# Single-domain antibody variants against a FimD/PapC C-terminal domain

The target is a FimD/PapC C-terminal domain-containing protein from Morganellaceae.

Target sequence: MLKGEKAFAIIRLADNSYPPFGSIISNAKGRELGIISDDGFAWLTGINPNEEIRVSWGAEQQCVAKLPNKIEPSNKILLLCEK

Starting nanobody binder, numbered sequentially rather than by an antibody scheme: QVQLVETGGGLVQAGGSLRLSCAASGNTSRIKRMGWYRQAPGKQRELVAAIIRNGNAAYADSVQGRFTISRDNAKNAVYLQMNSLTPEDTAVYFCNAFVRVGSSPSGFENYWGQGTQVTVSS

A model of the two together, with the target as the first chain:
């Protein structure tokens, strides 16, 4: 059974832009956790504290972020996603 | 190799509904995202809705609340229910699959269907 928490996240790139609408969010094992919506917003499922996630929108078009050590479903998580 | 076949397009009056279907065949185990793009005359192709295997979906702002994407993982099929259609929704709709390629951990390529015309009359 897949376990993990759920949370809303806002994903930002280093230049204050967002990954493109439709970008795929995966964990280190390649399991899909969510999709980037408008303005870098994403509903994430199956996530774990301190986990690294990868956001991909094409070959070699990707960035990496780290989930916080405490995940609170009622609050949006702001994540800096770095290439 | 993935082939995508769309059905369900047509002519509908404003306020009406249509349901698009897309079936994927071939090496479907590597499909990571399926979705629908549309292209209106003189405009660029734009993502309308996308869905991943666990059911999480994302929508363009212009269709949020009116369109619903769903998928049947056993059939490798994706559906787009389009309600409250307006003439601005008139476009060719393309089924799309984002497929993992090669040995690179993050490589993806897009596969496209032939497109199906949706025309909304006022």
């Amino acid at each position: 059974m897949l376990k993990g928490e759920k949370a809303f996240a806002i994903i930002r790139l280093a230049d204050n832009s967002y990954p493109p609408f439709g970008s795929i969010i995966s964990n280190a094992k390649g399991r899909e956790l969510g999709i980037i919506s408008d303005d870098g917003f994403a509903w994430l499922t199956g996530i774990n504290p301190n986990e690294e996630i990868r956001v991909s929108w094409g070959a070699e078009q990707q960035c990496v972020a780290k989930l916080p050590n405490k995940i609170e479903p009622s609050n949006k998580i702001l994540l800096l996603c770095e290439k | 190799q993935v082939q995508l076949v769309e059905t369900g397009g047509g002519l509908v009056q404003a306020g009406g509904s249509l349901r698009l279907s897309c079936a994927a065949s071939g090496n479907t185990s590597r499909i990571k995202r399926m979705g629908w793009y549309r292209q209106a005359p003189g405009k660029q192709r734009e993502l309308v809705a996308a869905i991943i295997r666990n059911g999480n979906a994302a929508y363009a702002d212009s269709v949020q609340g009116r369109f619903t994407i769903s998928r049947d993982n056993a059939k490798n099929a994706v559906y787009l229910q389009m309600n409250s259609l307006t003439p601005e929704d008139t476009a060719v709709y393309f089924c799309n699959a984002f497929v993992r390629v090669g040995s690179s951990p993050s490589g993806f390529e897009n596969y496209w269907g032939q497109g199906t015309q949706v025309t909304v009359s006022s």

Every structure and outcome here is a computed prediction, and none rests on a binding measurement.

(1) Serine in place of Asn54, glycine in place of Asn56 and proline in place of Gly107 are together expected to hurt greatly. No reliable complex emerges. The two CDR2 asparagines hydrogen-bond to target Thr45 and the backbone of target Glu32, Leu33 and Trp43, so removing both amides plausibly unmoors the loop, although the CDR3 proline may contribute.

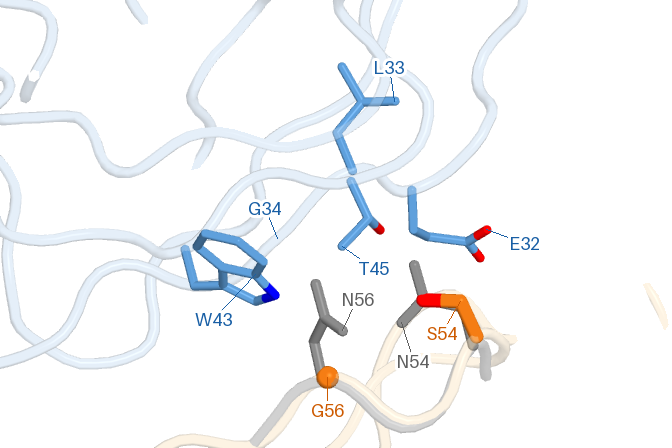
Glycine in place of Asn56 and serine in place of Asn54, with old side chains gray, new ones orange and target residues, including Glu32, Leu33, Trp43 and Thr45, blue. Dashes in these pictures mark polar contacts in a single prediction; the text follows the consensus of the predictions, so the two can differ.

(2) With arginine in place of Tyr59 and threonine in place of Ser106, the variant scores above the starting design and becomes the parent sequence. Binder residue 59 only grazes target Phe21 either way. In CDR3, Thr106 rests against target Arg54 and Gln62, which serine merely brushed. Its extra methyl group may explain the gain, though neither edit is isolated.

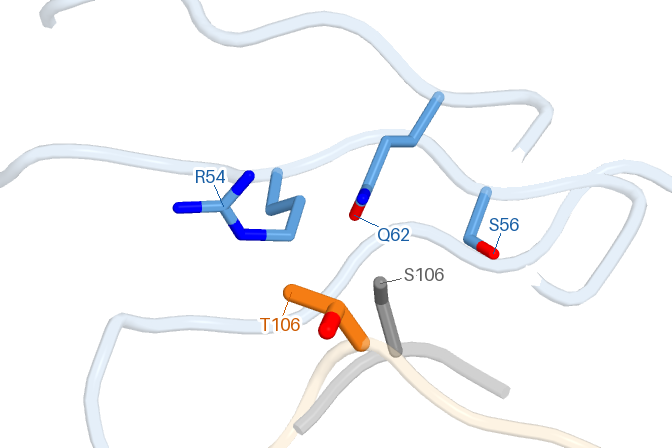
Threonine in place of Ser106, with target Arg54, Ser56 and Gln62.

(3) Isoleucine in place of Ala50, combined with threonine in place of Ile52, is computed to be strongly unfavorable, leaving the binding mode uncertain. Ile52 of CDR2 lies across target Glu32, Gly34 and Ile35. A smaller, polar threonine probably covers this strand poorly, while isoleucine at 50 may crowd target Ile35.

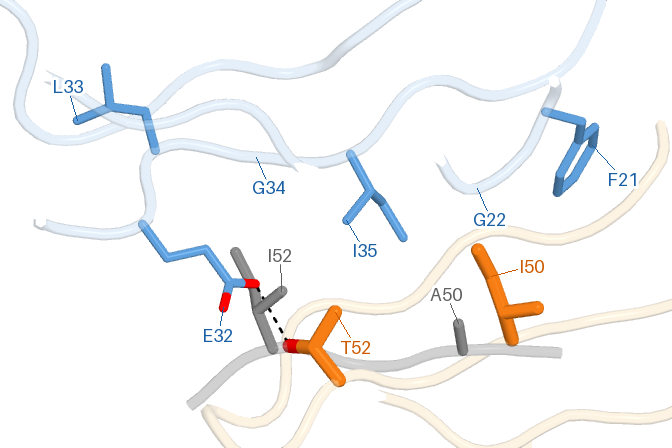
Threonine in place of Ile52 and isoleucine in place of Ala50, near target Glu32, Gly34 and Ile35.

(4) Aspartate in place of Asn56 and glutamine in place of Pro105 are predicted to be highly deleterious. Asp56 loses the hydrogen bonds to the backbone of target Leu33 and Trp43, plausibly because a carboxylate cannot donate to carbonyl oxygens as an amide can. Binder Lys32 also loses its salt bridge to target Glu32. Residue 105 stays peripheral.

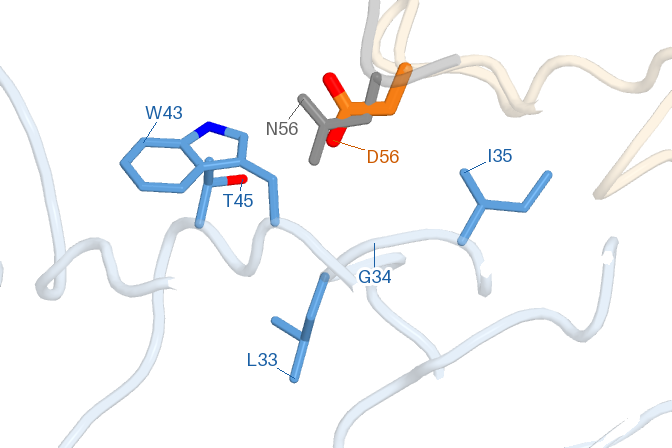
Aspartate in place of Asn56, with target Leu33, Trp43 and Thr45.

(5) A variant with leucine in place of Ile52 and proline in place of Arg59 scores below the parent sequence. Leucine meets the same three target residues as isoleucine, but binder Ala58 leaves target Phe21 and binder Lys32 loses its hydrogen bond to target Gly30. Proline may distort the end of CDR2, or leucine's different branching may shift the fit.

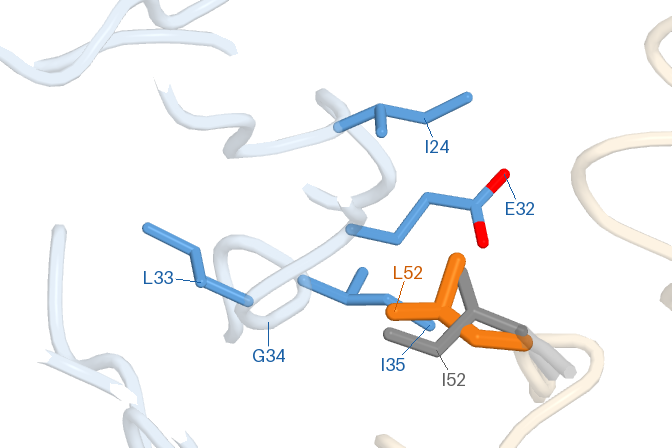
Leucine in place of Ile52, over target Glu32, Gly34 and Ile35.

(6) Phenylalanine in place of Ile51 is expected to hurt severely, and the binder can no longer be placed reliably. Ile51 hardly reaches target Ile35, so lost contacts explain little. This position usually faces the nanobody core, where a ring could displace CDR2.

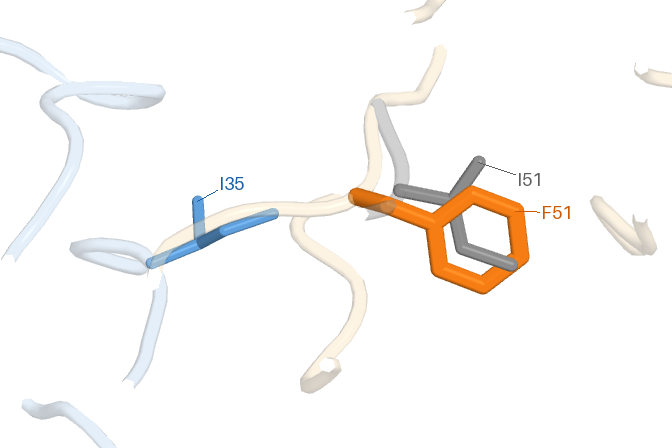
Phenylalanine in place of Ile51, laid onto the earlier design's pose near target Ile35.

(7) Leucine in place of Pro105, tyrosine in place of Phe108 and aspartate in place of Asn110 are predicted to be neutral overall. Leu105 settles against target Lys29 and Gly30. Tyr108 keeps the ring contacts with target Ile24 and Ser56 and adds main-chain hydrogen bonds to target Gly58 and Ala59, while residue 110 stays clear. These added contacts bring no net gain, and the parent sequence stands.

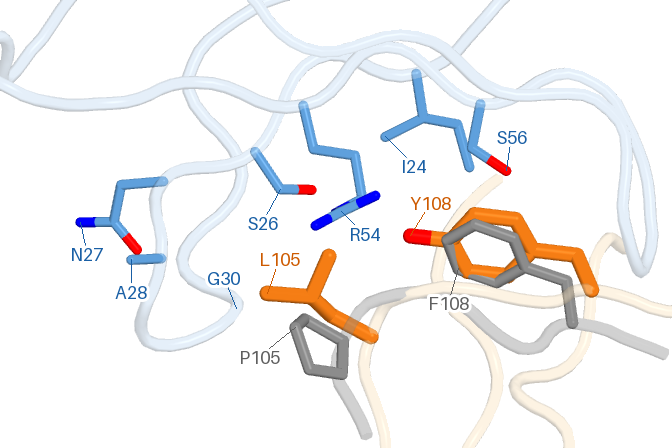
Tyrosine in place of Phe108 and leucine in place of Pro105, near target Ile24, Gly30 and Ser56.

(8) Histidine in place of Lys32 scores level with the parent sequence and is not kept. This CDR1 residue trades its salt bridge with target Glu32 for a hydrogen bond and lets go of target Gly30, while binder Arg53 gains contacts with the glutamate. A neutral polar partner apparently suffices here.

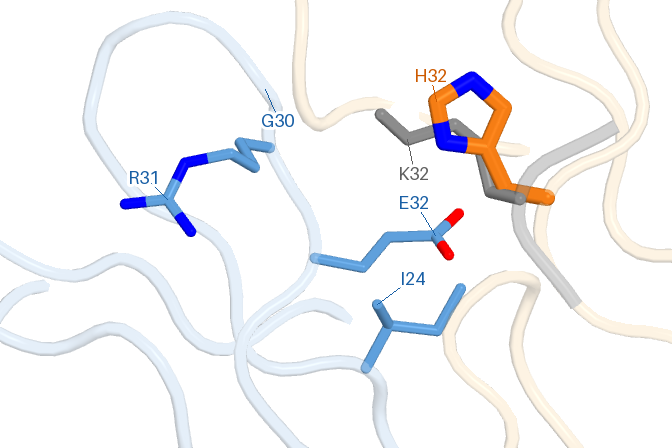
Histidine in place of Lys32, with target Gly30 and Glu32.

(9) Histidine in place of Arg33, tryptophan in place of Ala57 and leucine in place of Thr106 are computed to be very unfavorable, with no dependable docking. Arg33 of CDR1 hydrogen-bonds to the backbone of target Gly22 and leans on target Ile24; histidine is probably too short to do both. Added bulk at 57 or 106 may also interfere.

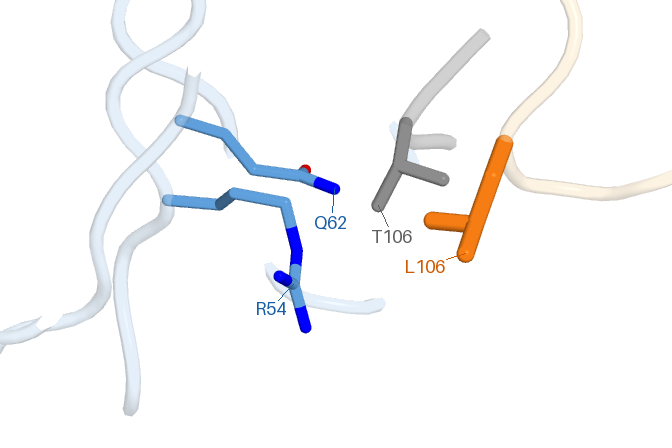
Leucine in place of Thr106, laid onto the earlier design's pose beside target Arg54 and Gln62.

(10) Arginine in place of Lys32 with threonine in place of Asn54 is expected to make little difference, so the parent sequence remains. Arginine preserves the salt bridge to target Glu32. Thr54 gives up the hydrogen bond to target Thr45, suggesting that this bond is dispensable.

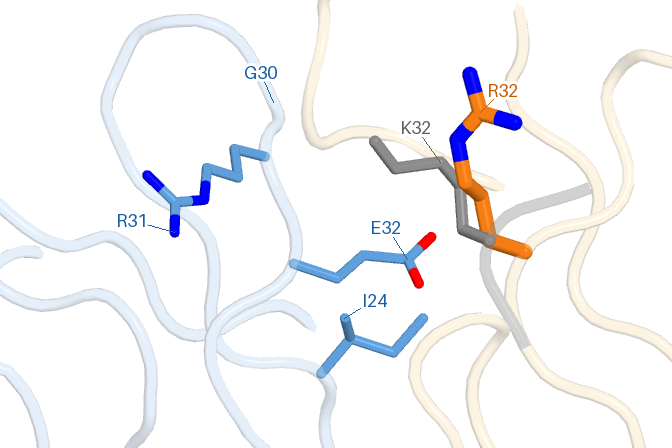
Arginine in place of Lys32, near target Gly30 and Glu32.

(11) Lysine in place of Phe98, leucine in place of Pro105 and tyrosine in place of Phe108 are predicted to be beneficial, and all three enter the parent sequence. Lys98 still lies against target Ile24, presumably through its methylene groups, as does the Tyr108 ring. Leu105 reaches target Lys29 and Gly30. Variant 7 shares two of these edits, so the difference points to gaining Lys98 or retaining Asn110; the contacts do not say which.

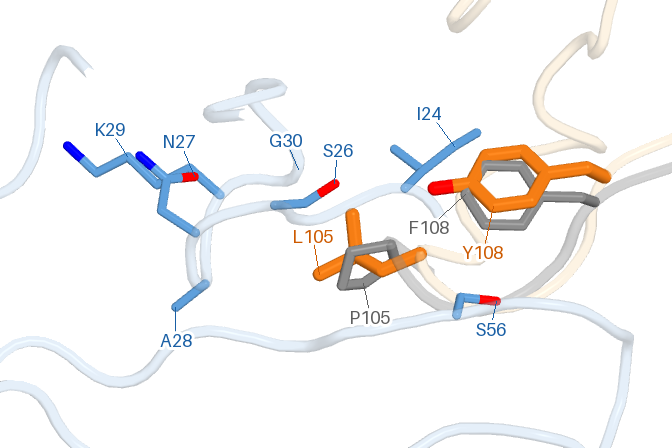
Tyrosine in place of Phe108 and leucine in place of Pro105, near target Ile24, Lys29 and Gly30.

(12) Leucine in place of Tyr108 is computed to be roughly neutral and is not adopted. It only skims target Ile24, and binder Thr106 slips from target Arg54 and Gln62. Binder Asn54 regains a hydrogen bond to the target Glu32 backbone, which may compensate.

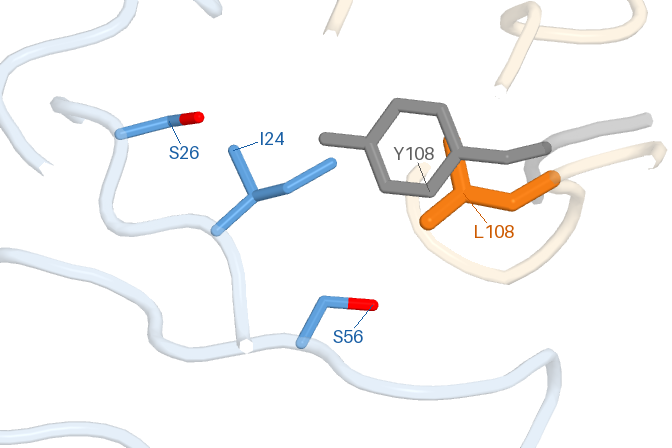
Leucine in place of Tyr108, with target Ile24, Ser26 and Ser56.

(13) Asparagine in place of Arg33, tyrosine in place of Ala58 and tyrosine in place of Arg59 score far below the parent sequence, yielding no credible complex. Tyr59 was tolerated in the starting design, so suspicion falls on the other two. Asparagine lacks arginine's reach, and Ala58 nestles among target Phe21, Ile35 and Ser37, where a ring is unlikely to fit.

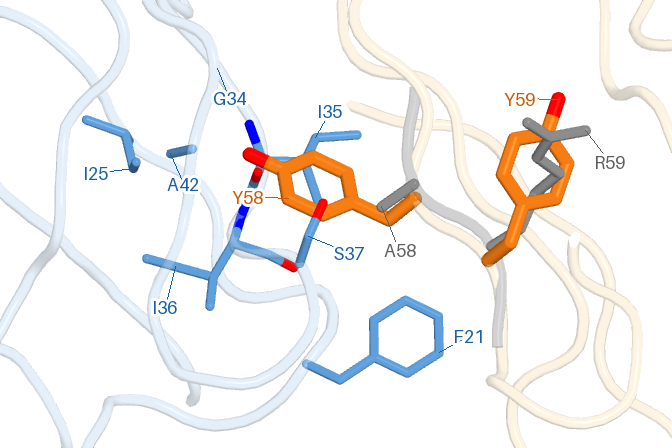
Tyrosines in place of Ala58 and Arg59, laid onto the earlier design's pose near target Phe21, Ile35 and Ser37.

(14) Aspartate in place of both Asn54 and Asn56, with phenylalanine in place of Thr106, is expected to hurt badly. Asp54 disengages, and Asp56 keeps a hydrogen bond to target Thr45 but none to the target backbone. The binder Lys32 salt bridge also breaks; two new negative charges near target Glu32 are plausibly repulsive. Phe106 retains target Arg54 but exchanges target Gln62 for Ser26.

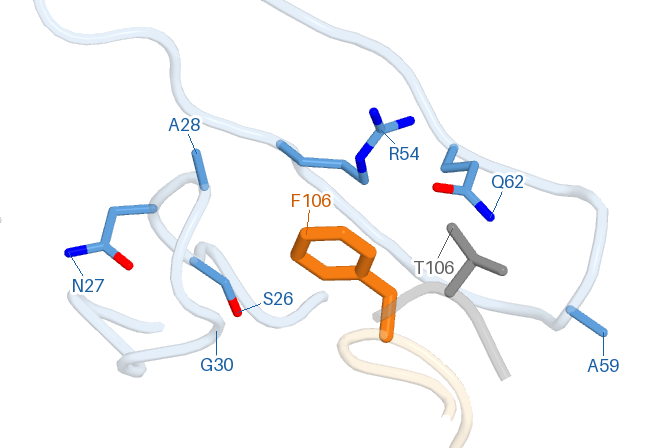
Phenylalanine in place of Thr106, with target Ser26, Arg54 and Gln62.

(15) Phenylalanine in place of Lys32 and proline in place of Leu105 are computed to be unfavorable. Phe32 abandons target Glu32 for target Ile24, and Pro105 loses target Lys29 and Gly30. Binder Thr106 also leaves its two partners. Binder Arg100 takes up a salt bridge with the glutamate, apparently without repaying these losses.

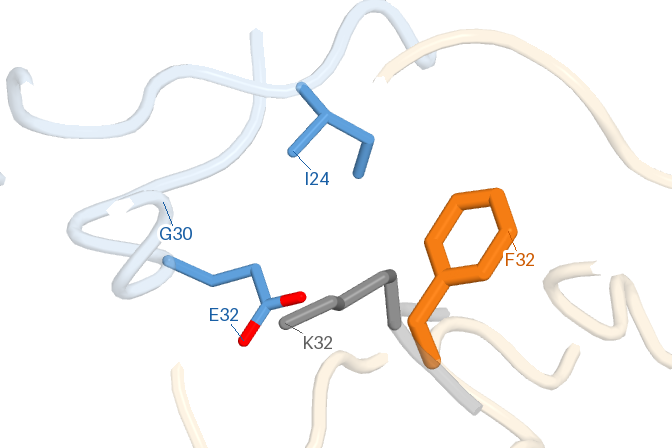
Phenylalanine in place of Lys32, near target Ile24 and Glu32.

(16) Tyrosine in place of Asn54 is expected to help and is carried into the parent sequence. The hydrogen bond to target Thr45 gives way to a ring lying against target Arg31 and Glu32, while binder Asn56 closes on target Gly34. Covering those long side chains seems worth more than the lost bond.

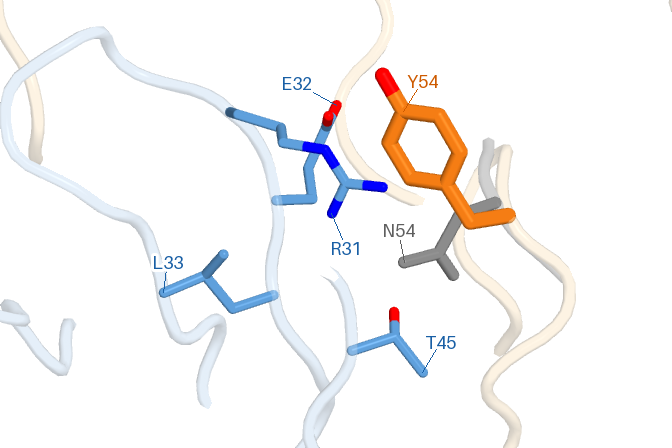
Tyrosine in place of Asn54, with target Arg31, Glu32 and Thr45.

(17) With tyrosine in place of Arg53, alanine in place of Val101 and isoleucine in place of Gly107, the variant scores about the same as the parent sequence, which is retained. Tyr53 forfeits a salt bridge to target Glu32, Ile107 gains contact with target Ala59, and residue 101 stays off the interface. Loss and gain may cancel.

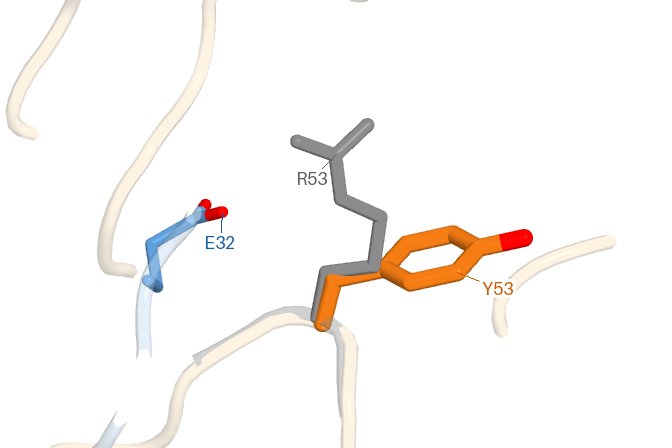
Tyrosine in place of Arg53, with target Glu32.

(18) Histidine in place of Arg33 and phenylalanine in place of Tyr54 are predicted to be deleterious. His33 keeps target Ile24 and hydrogen-bonds to target Glu32, but loses target Gly22 and Ile35. Phe54 touches target Arg31 but no longer the glutamate. Either edit could be responsible, though every variant lacking Arg33 fares poorly.

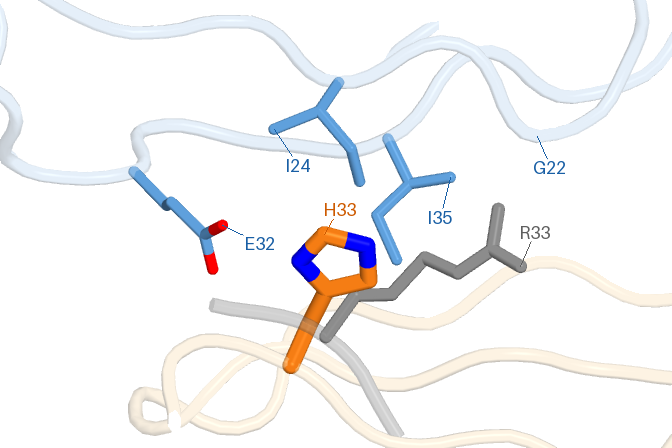
Histidine in place of Arg33, with target Gly22, Ile24, Glu32 and Ile35.

The best design is variant 16, which carries Tyr54, Arg59, Lys98, Leu105, Thr106 and Tyr108. It scores far above the starting design, and its interface is predicted with confidence.

Final sequence: QVQLVETGGGLVQAGGSLRLSCAASGNTSRIKRMGWYRQAPGKQRELVAAIIRYGNAARADSVQGRFTISRDNAKNAVYLQMNSLTPEDTAVYFCNAKVRVGSSLTGYENYWGQGTQVTVSS

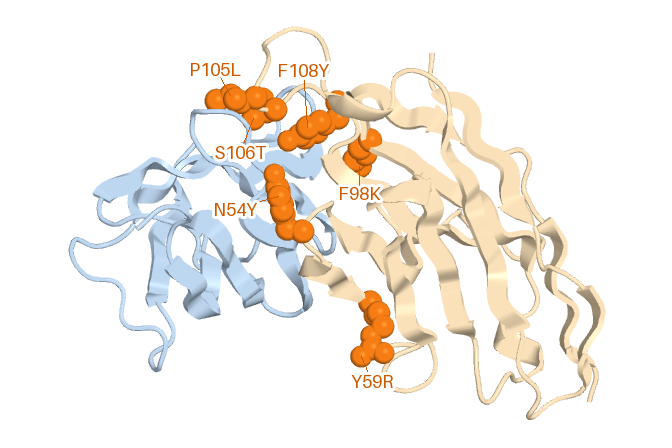
The final complex, with the target pale blue, the binder pale orange and side chains that differ from the start as orange spheres.

The predictions favor a binder that grips the target from Arg31 to Ile35. In CDR2 this means isoleucine at 52, asparagine at 56 to bond to the backbone of target Leu33 and Trp43, and tyrosine at 54, the one gain traced to a single edit. A small residue at 58 suits the space beside target Phe21, which framework Leu47 and Ala60 also cover. In CDR1, the preference is for arginine at 33, reaching target Gly22, and a basic or hydrogen-bonding residue at 32, facing target Glu32. CDR3 appears more forgiving, with Lys98 and Tyr108 on target Ile24 and a compact threonine at 106 against target Arg54, Ser56 and Gln62.

The predictions disfavor phenylalanine at binder position 51 and, on evidence from combined edits only, aspartate at 54 or 56, shorter side chains at 33, phenylalanine at 32, replacement of Ile52, and bulk at 50, 57, 58 or 106.